Mutating a minibinder against an AraC/XylS-type domain

The target was the HTH araC/xylS-type domain-containing protein of Streptomyces minutiscleroticus.

Target sequence: MHELHADLSRPWTVDELPRKAGMSRSAFAALFKERTGETPLGYLTAWRMYRAKVLLRDTPLSVQEIAVRVGYDTGTALSRAFSKKEGVSPGAWRNLTHETTRRSSA

Starting binder sequence: MTIDEQIDAAVAAFIEENAGEEYSPDEVELMKMLLRIAYDEFEEEIEGESPEERRAKRRFFYRNMPEPFRVVLAALARILREARAAQ

This is the structural model for those sequences.
Amino acid sequence: MHELHADLSRPWTVDELPRKAGMSRSAFAALFKERTGETPLGYLTAWRMYRAKVLLRDTPLSVQEIAVRVGYDTGTALSRAFSKKEGVSPGAWRNLTHETTRRSSA
Amino acid sequence: MTIDEQIDAAVAAFIEENAGEEYSPDEVELMKMLLRIAYDEFEEEIEGESPEERRAKRRFFYRNMPEPFRVVLAALARILREARAAQ
């Protein structure tokens, strides 16, 4: 563990987080991304996509209805974000999930 | 309500929901900073959209933020717990 002085603008370590309320925004954002894999907004977006997947799987709600519930103003906005994150449209994802959870000969 | 007031309220609600854990004033400030960063990133992301689209997205951001803010704060809380355990 090194003892470098904070005023040298060095990156903050996780060990210093609880004691460093004065941490720069840039250093904190970078550390959060390093530890979680996402920027703060990206983490929130991933949560919204998780919620959308649950609704796609568990309800008959349309993409437009799901969009409003997870914080998008239009189904188009949700579909774009969902496709970017998941690689498939919400509708396609729903079909794949129903195939996986339905094991009957239907 | 301003974004700063919403951030303060979300952090306060998170702490109340997790009353079994104590957070230092420094840790509380990190929680507020995290949500401010997320909000500032959101504003940057929508900057290139039409005025109408930006207004709609801000409205949805404010209306639908209590739960996502809690989830983002929970991620930070895990990081803080891991940092404490490593000491």
């Amino acid at each position: 563990m090194h003892e470098l002085h904070a005023d040298l603008s060095r990156p903050w370590t996780v060990d210093e987080l609880p004691r460093k309320a004065g941490m720069s925004r840039s250093a904190f954002a970078a550390l959060f991304k390093e530890r979680t894999g996402e920027t703060p907004l990206g983490y929130l977006t991933a949560w919204r996509m998780y919620r959308a997947k649950v609704l796609l799987r568990d309800t008959p709600l349309s993409v437009q209805e799901i969009a409003v519930r997870v914080g998008y103003d239009t189904g188009t906005a949700l579909s774009r974000a969902f496709s970017k994150k998941e690689g498939v449209s919400p509708g396609a994802w729903r079909n794949l999930t129903h195939e996986t959870t339905r094991r009957s000969s239907a | 309500m301003t974004i700063d007031e919403q951030i303060d309220a979300a952090v306060a609600a998170f702490i109340e929901e997790n009353a079994g854990e104590e957070y230092s004033p420094d840790e509380v400030e990190l929680m507020k900073m995290l949500l401010r960063i997320a909000y500032d990133e959101f504003e940057e992301e929508i900057e290139g959209e039409s005025p109408e689209e930006r207004r709609a997205k801000r409205r949805f951001f404010y209306r639908n933020m209590p739960e996502p803010f809690r989830v983002v704060l929970a991620a930070l809380a895990r990081i803080l717990r891991e940092a404490r355990a490593a000491q």

All structures and binding outcomes described here were predicted by computation rather than measured.

The first mutant changed the binder from A to V at position 38, L to V at 76 and R to Y at 78. It ranked far below the starting design, which remained the incumbent. The original residues had touched the target's P40, touched F28 and hydrogen-bonded to Y43, respectively. No reliable complex emerged, so the three effects could not be separated.

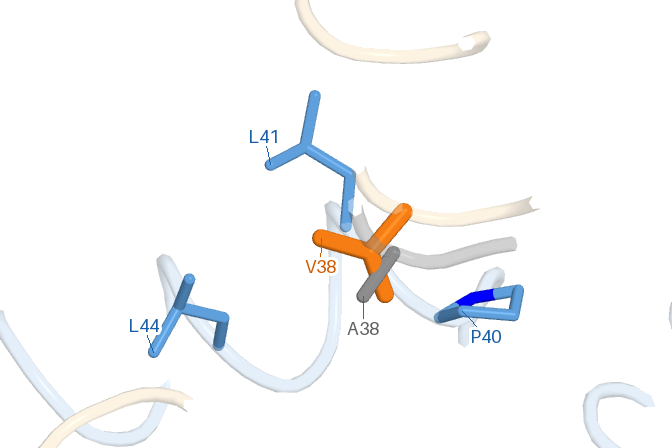
A to V at position 38 near target P40, L41 and L44, with the old side chain gray, the new one orange and target residues blue. The close-ups each come from a single predicted structure, whose polar contacts are dashed; the text follows the consensus of the predictions, so the two can differ.

With D to L at position 26 and D to T at 40, the binder was predicted to bind more weakly. Position 26, in helix 2, traded the target's R19 and A21 for L17, and the binder shifted. Neutral threonine could not keep the salt bridge from binder D40 to target R25, a plausible part of the cost.

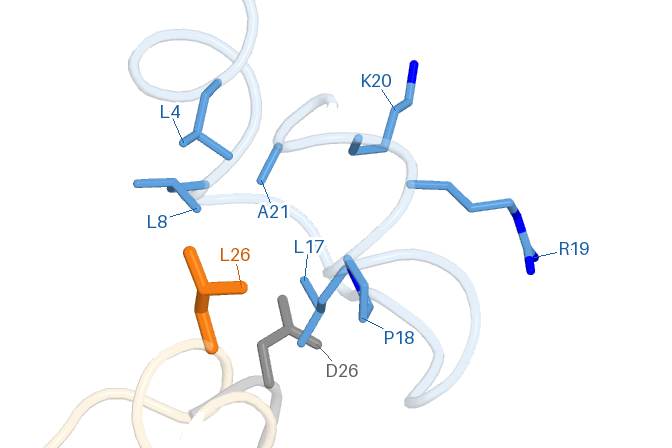
D to L at position 26, with target residues including L17, R19 and A21.

D to G at position 26 and P to S at 68 were together computed to be favorable, and this mutant became the incumbent. Glycine made no lasting target contact. In helix 3, proline had rested against the target's L44 and W47; serine kept L44 and added a hydrogen bond to R48. Its hydroxyl may suit this spot, where hydrophobic and charged target residues meet.

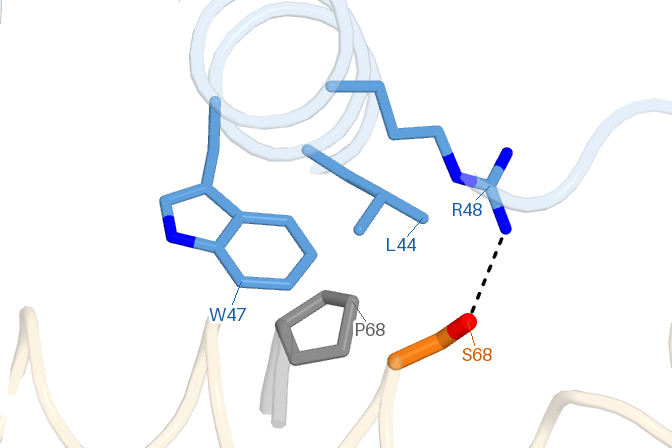
P to S at position 68, with target L44, W47 and R48.

A mutant carrying L to M at position 34 and A to L at 83 ranked lower than the incumbent. Methionine met the same target residues as leucine had, F28, F32 and P40, while position 83 went from grazing V14 to grazing R35. Binder D40 lost some packing against target R25, but the contacts offered no clear explanation.

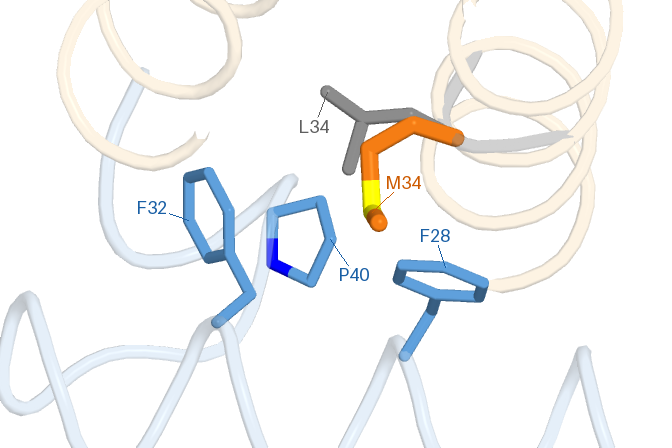
L to M at position 34 near target F28, F32 and P40, with the old binder laid onto the new pose.

The combination of L to A at position 34, N to H at 64 and V to I at 72 was predicted to bind more tightly and became the incumbent. Alanine retained only the target's F28. Histidine kept asparagine's contact with target G71 and added a hydrogen bond to the backbone of V68. Isoleucine, one carbon larger than valine, settled against target P40 and L44, which valine had only brushed. These gains, with a new salt bridge from binder K57 to target D73, may have outweighed the packing given up at 34.

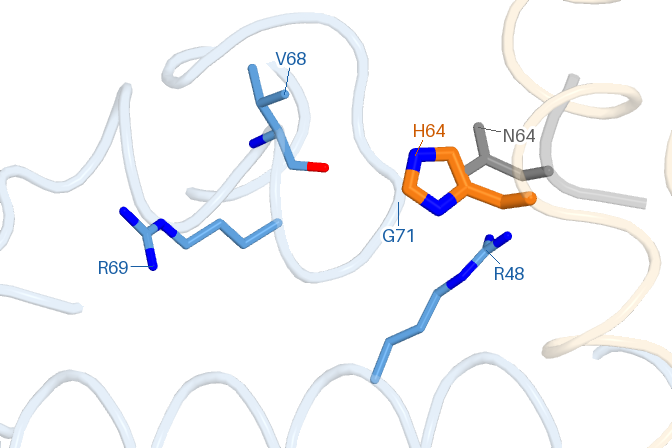
N to H at position 64, with target R48, V68, R69 and G71.

Next came E to Y at position 41, F to L at 42, I to T at 72 and A to E at 75. The mutant was predicted to bind far worse, and no dependable pose was found. Binder E41 had hydrogen-bonded to the target's T39 and the backbone of L41, while F42 had only skimmed L41. Positions 72 and 75 had covered target P40, L44 and Y43, where more polar side chains might fit poorly.

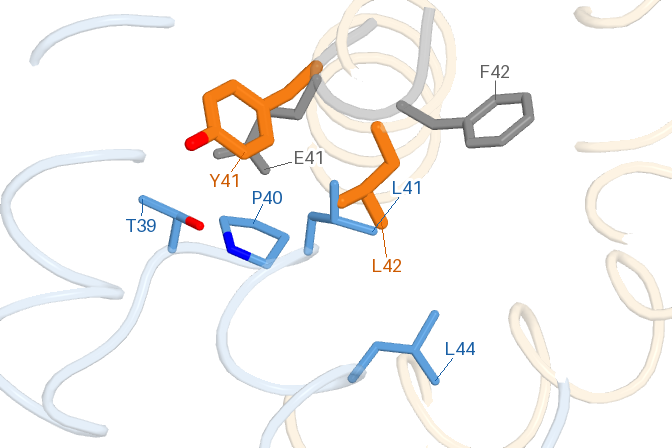
E to Y at position 41 and F to L at 42 near target T39, P40 and L41, with the mutant laid onto the earlier pose.

Pairing E to R at position 41 with L to D at 80 was computed to be strongly unfavorable. The complex could not be placed with confidence. Arginine cannot accept hydrogen bonds as glutamate can, and aspartate put a charge where leucine had touched the target's L17. Either could have been responsible.

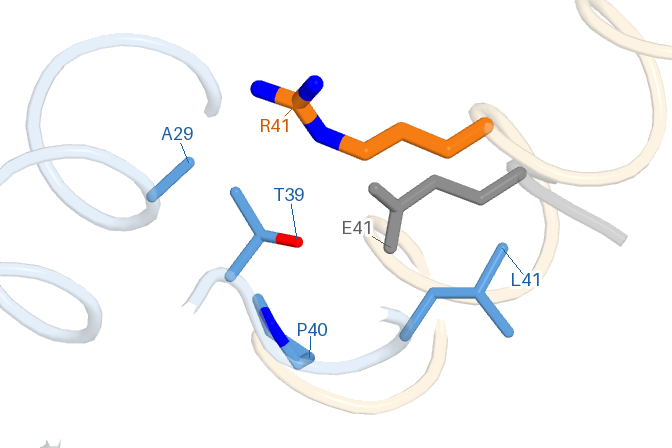
E to R at position 41, with target A29, T39, P40 and L41.

Helix 2 then received G to F at position 26, E to L at 27, M to W at 33 and I to E at 37. This mutant ranked far lower and gave no trustworthy pose. The first two positions had hardly touched the target, but binder M33 and I37 had both lain against target R25 and F28. A bulky ring and a carboxylate may have disrupted that nonpolar packing.

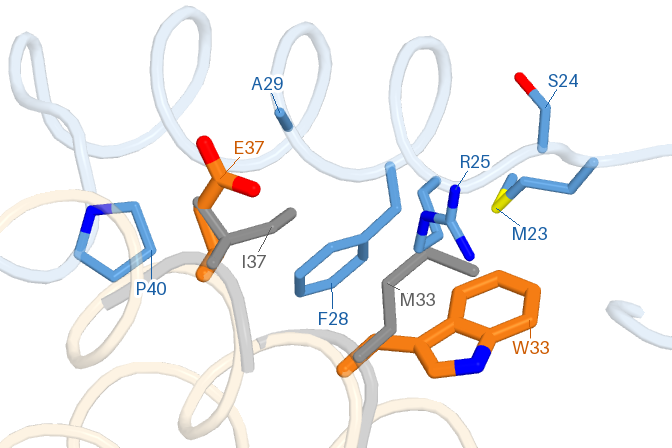
M to W at position 33 and I to E at 37, with target residues including R25, F28 and P40.

K to L at position 57, together with L to G at 80, left the binder predicted to bind much more weakly. The salt bridge to the target's D73 and the contact with L17 both disappeared. The binder shifted, and although its R63 picked up D73, its H64 and E67 lost contacts with target V68 and W47. Glycine may also have loosened helix 3.

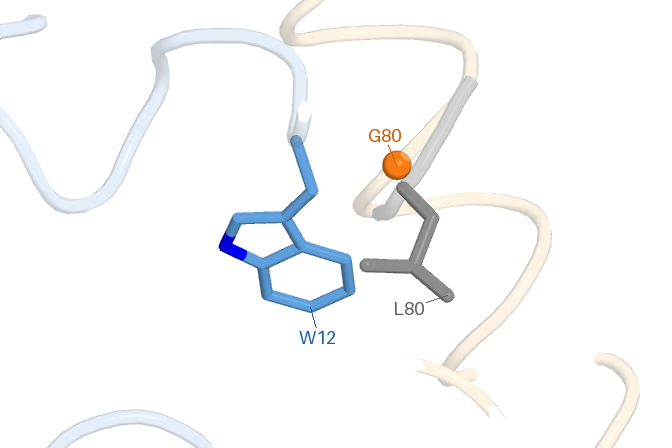
L to G at position 80 near target W12, with the old binder laid onto the new pose.

Another mutant combined L to I at position 30, E to I at 41, L to F at 76 and I to G at 79. It was predicted to bind far worse, with no convincing pose. Both leucines had touched the target's F28, and binder I79 had covered target F32 and R35. Glycine offered no side chain for that surface, and isoleucine at 41 could not reproduce glutamate's hydrogen bonds.

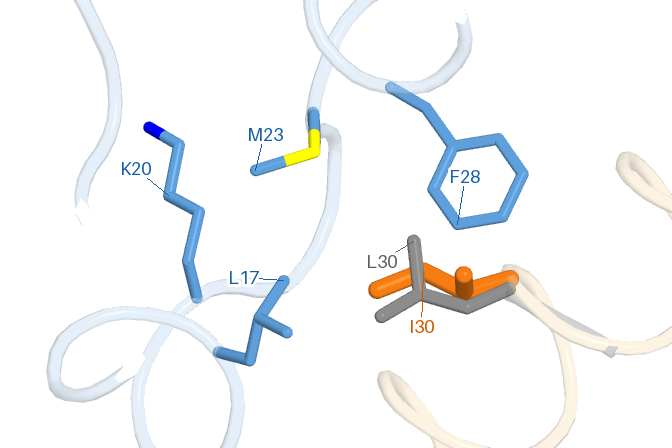
L to I at position 30 near target L17, K20, M23 and F28, with the mutant laid onto the earlier pose.

The set of S to N at position 24, A to Q at 34, E to D at 67 and A to K at 75 ranked far below the incumbent. Its placement was unresolved. Binder S24, in a loop, had made no steady contact, whereas E67 had formed a salt bridge with the target's R51. The alanines had faced target F28 and Y43, where long polar replacements may have been hard to accommodate.

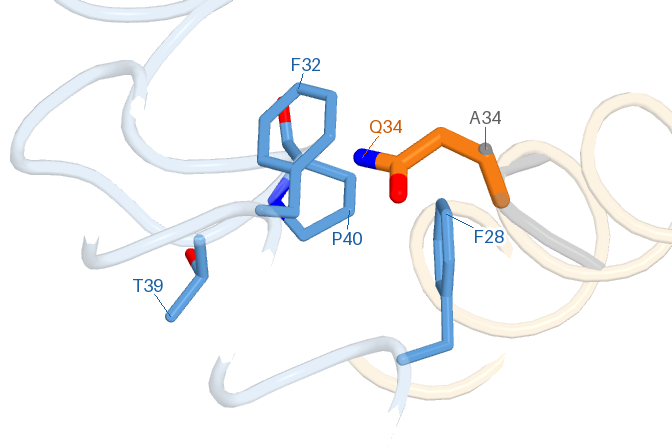
A to Q at position 34 near target F28, F32, T39 and P40, with the mutant laid onto the earlier pose.

Changing E to D at position 41, F to N at 42 and R to H at 84 was computed to be highly unfavorable. Aspartate still touched the target's L41 but made neither of glutamate's hydrogen bonds, suggesting that reach mattered as well as charge. Position 42 still only grazed L41, and 84 stayed clear of the target. The binder moved, losing contacts with target G71 and D73.

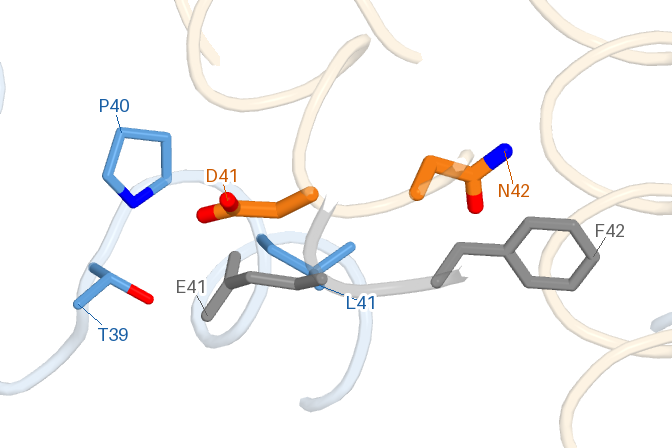
E to D at position 41 and F to N at 42, with target T39, P40 and L41.

With L to D at position 30 and L to A at 76, the mutant was predicted to bind better and took over as incumbent. Both leucines had lain against the target's F28. Aspartate kept that contact, touched M23 and hydrogen-bonded to its backbone, as a carboxylate can at an exposed loop. Alanine only brushed F28 and F32, perhaps leaving room for the new contacts of binder I37 with target A29 and binder I79 with target L31. The gain came despite losing the salt bridge from binder K57.

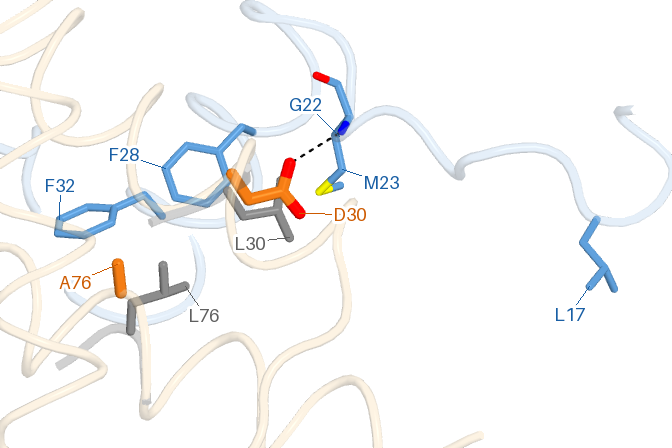
L to D at position 30 and L to A at 76, with target L17, G22, M23, F28 and F32.

I to V at position 15, E to S at 29, E to D at 44 and I to V at 79 left the ranking essentially unchanged, and the incumbent stayed. Positions 15 and 44 had no steady target contact, and 29 went from skimming the target's G22 to skimming A21. Valine at 79 preserved isoleucine's contacts with target L31, F32 and R35, so the smaller side chain seemed sufficient.

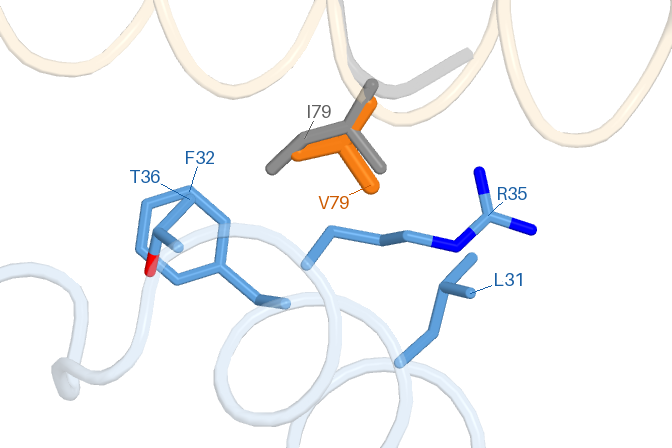
I to V at position 79, with target L31, F32, R35 and T36.

The mutant with A to E at position 38 and F to Y at 60 was predicted to bind far more weakly. No reliable pose was obtained. Binder F60 had spanned the target's G71, Y72 and D73, while A38 had sat against target P40 and L41. As with valine earlier, a larger side chain at 38 may have lacked room, though neither was tested alone.

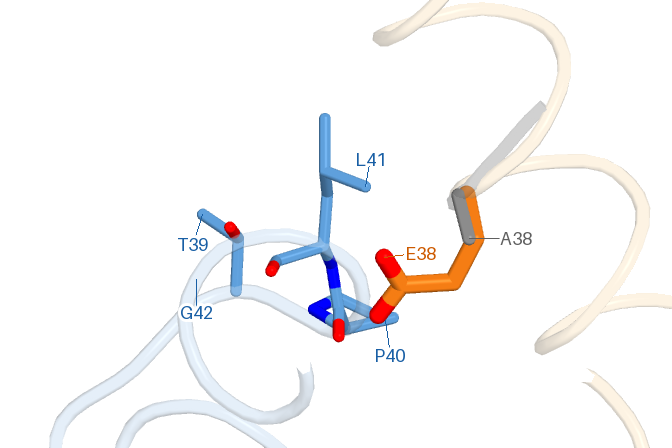
A to E at position 38 near target T39, P40, L41 and G42, with the mutant laid onto the earlier pose.

P to Q at position 25, G to T at 26, V to F at 71 and I to M at 79 together ranked lower. Position 25 remained marginal. Threonine touched the target's R19 but lacked glycine's backbone hydrogen bond to K20. Phenylalanine met the same target Y43, L44 and W47 as valine, and methionine added F28 to isoleucine's partners. The extra contacts brought no net benefit.

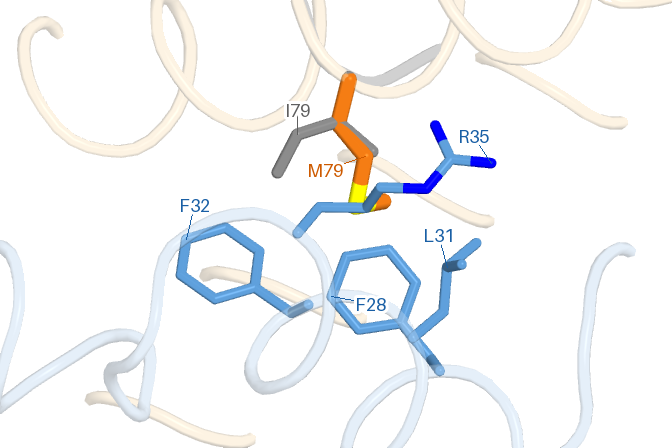
I to M at position 79 near target F28, L31, F32 and R35, with the old binder laid onto the new pose.

A mutant bearing Y to F at position 23, F to S at 60, I to V at 79 and A to H at 83 ranked higher and became the incumbent. Position 23 stayed off the target, and valine kept isoleucine's contacts. Serine exchanged packing on the target's G71, Y72 and D73 for a hydrogen bond to D73, which binder R63 and H64 now also engaged. Histidine reached target M23 and L31, where alanine had merely grazed R35. The polar cluster and the added packing could each have helped.

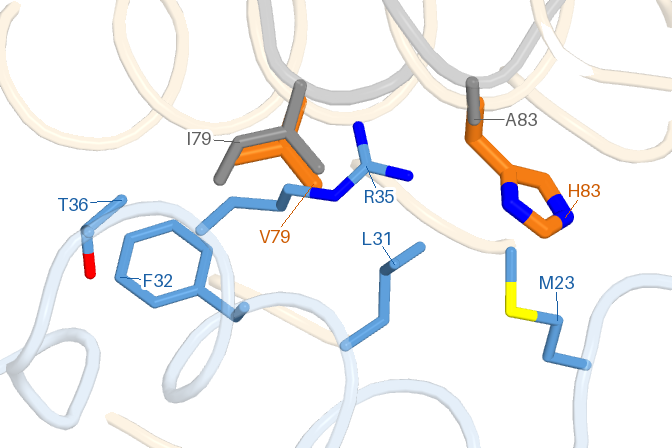
I to V at position 79 and A to H at 83, with target M23, L31, F32, R35 and T36.

H to Y at position 64, A to M at 75 and V to K at 79 were computed to be very unfavorable. Tyrosine kept histidine's contacts and added the target's Y72, and methionine added T36. Lysine, however, lost target L31 and F32 and touched only the like-charged R35. Binder R78 also lost its hydrogen bond to target Y43. Poor charge matching and crowding at 75 were both plausible causes.

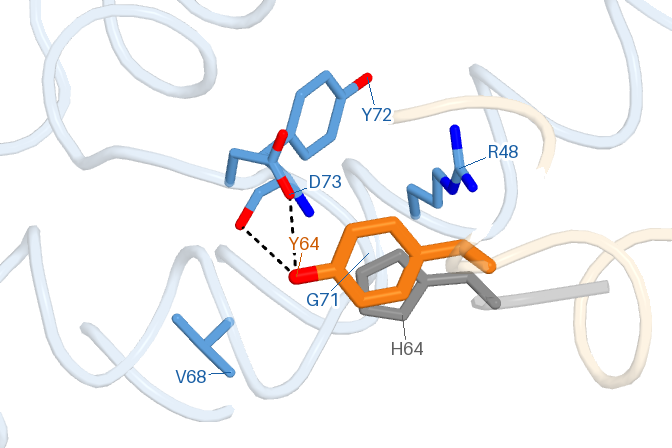
H to Y at position 64, with target R48, V68, G71, Y72 and D73.

The best design overall was the incumbent that introduced S60 and H83. It ranked far above the starting design and had a confidently predicted interface.

Final binder sequence: MTIDEQIDAAVAAFIEENAGEEFSPGEVEDMKMALRIAYDEFEEEIEGESPEERRAKRRSFYRHMPESFRVILAAAARVLREHRAAQ

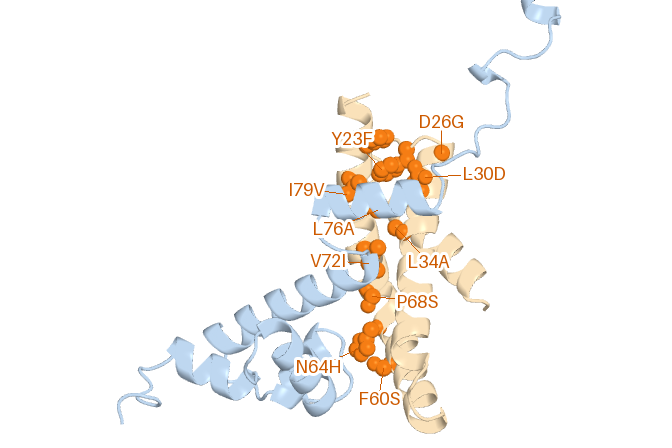
The final complex, with the target pale blue, the binder pale orange and side chains that differ from the start as orange spheres.

Because mutations always came in groups, the preferences at single positions remained inferences. The predictions favored small to medium nonpolar side chains on binder helices 2 and 3. M33, A34, I37 and A38 covered the target's R25, F28, P40 and L41, while V71, I72, A75, V79 and L80 covered its F28, L31, F32, Y43, L44 and W47. H83 extended this packing to target M23.

Around that core, the predictions favored matched polar groups. Binder D30 and E41 hydrogen-bonded to the target backbone, and the acidic D40, E67 and E82 paired with target R25, R51 and R35. Binder S60, R63 and H64 converged on target D73, while S68 and R78 hydrogen-bonded to target R48 and Y43.

The lower-ranked mutants argued against replacing the binder's E41, enlarging its A38 or A75, placing long side chains at 34, or putting charge or glycine at 79 or 80. Added bulk and extra contacts did not by themselves improve predicted binding.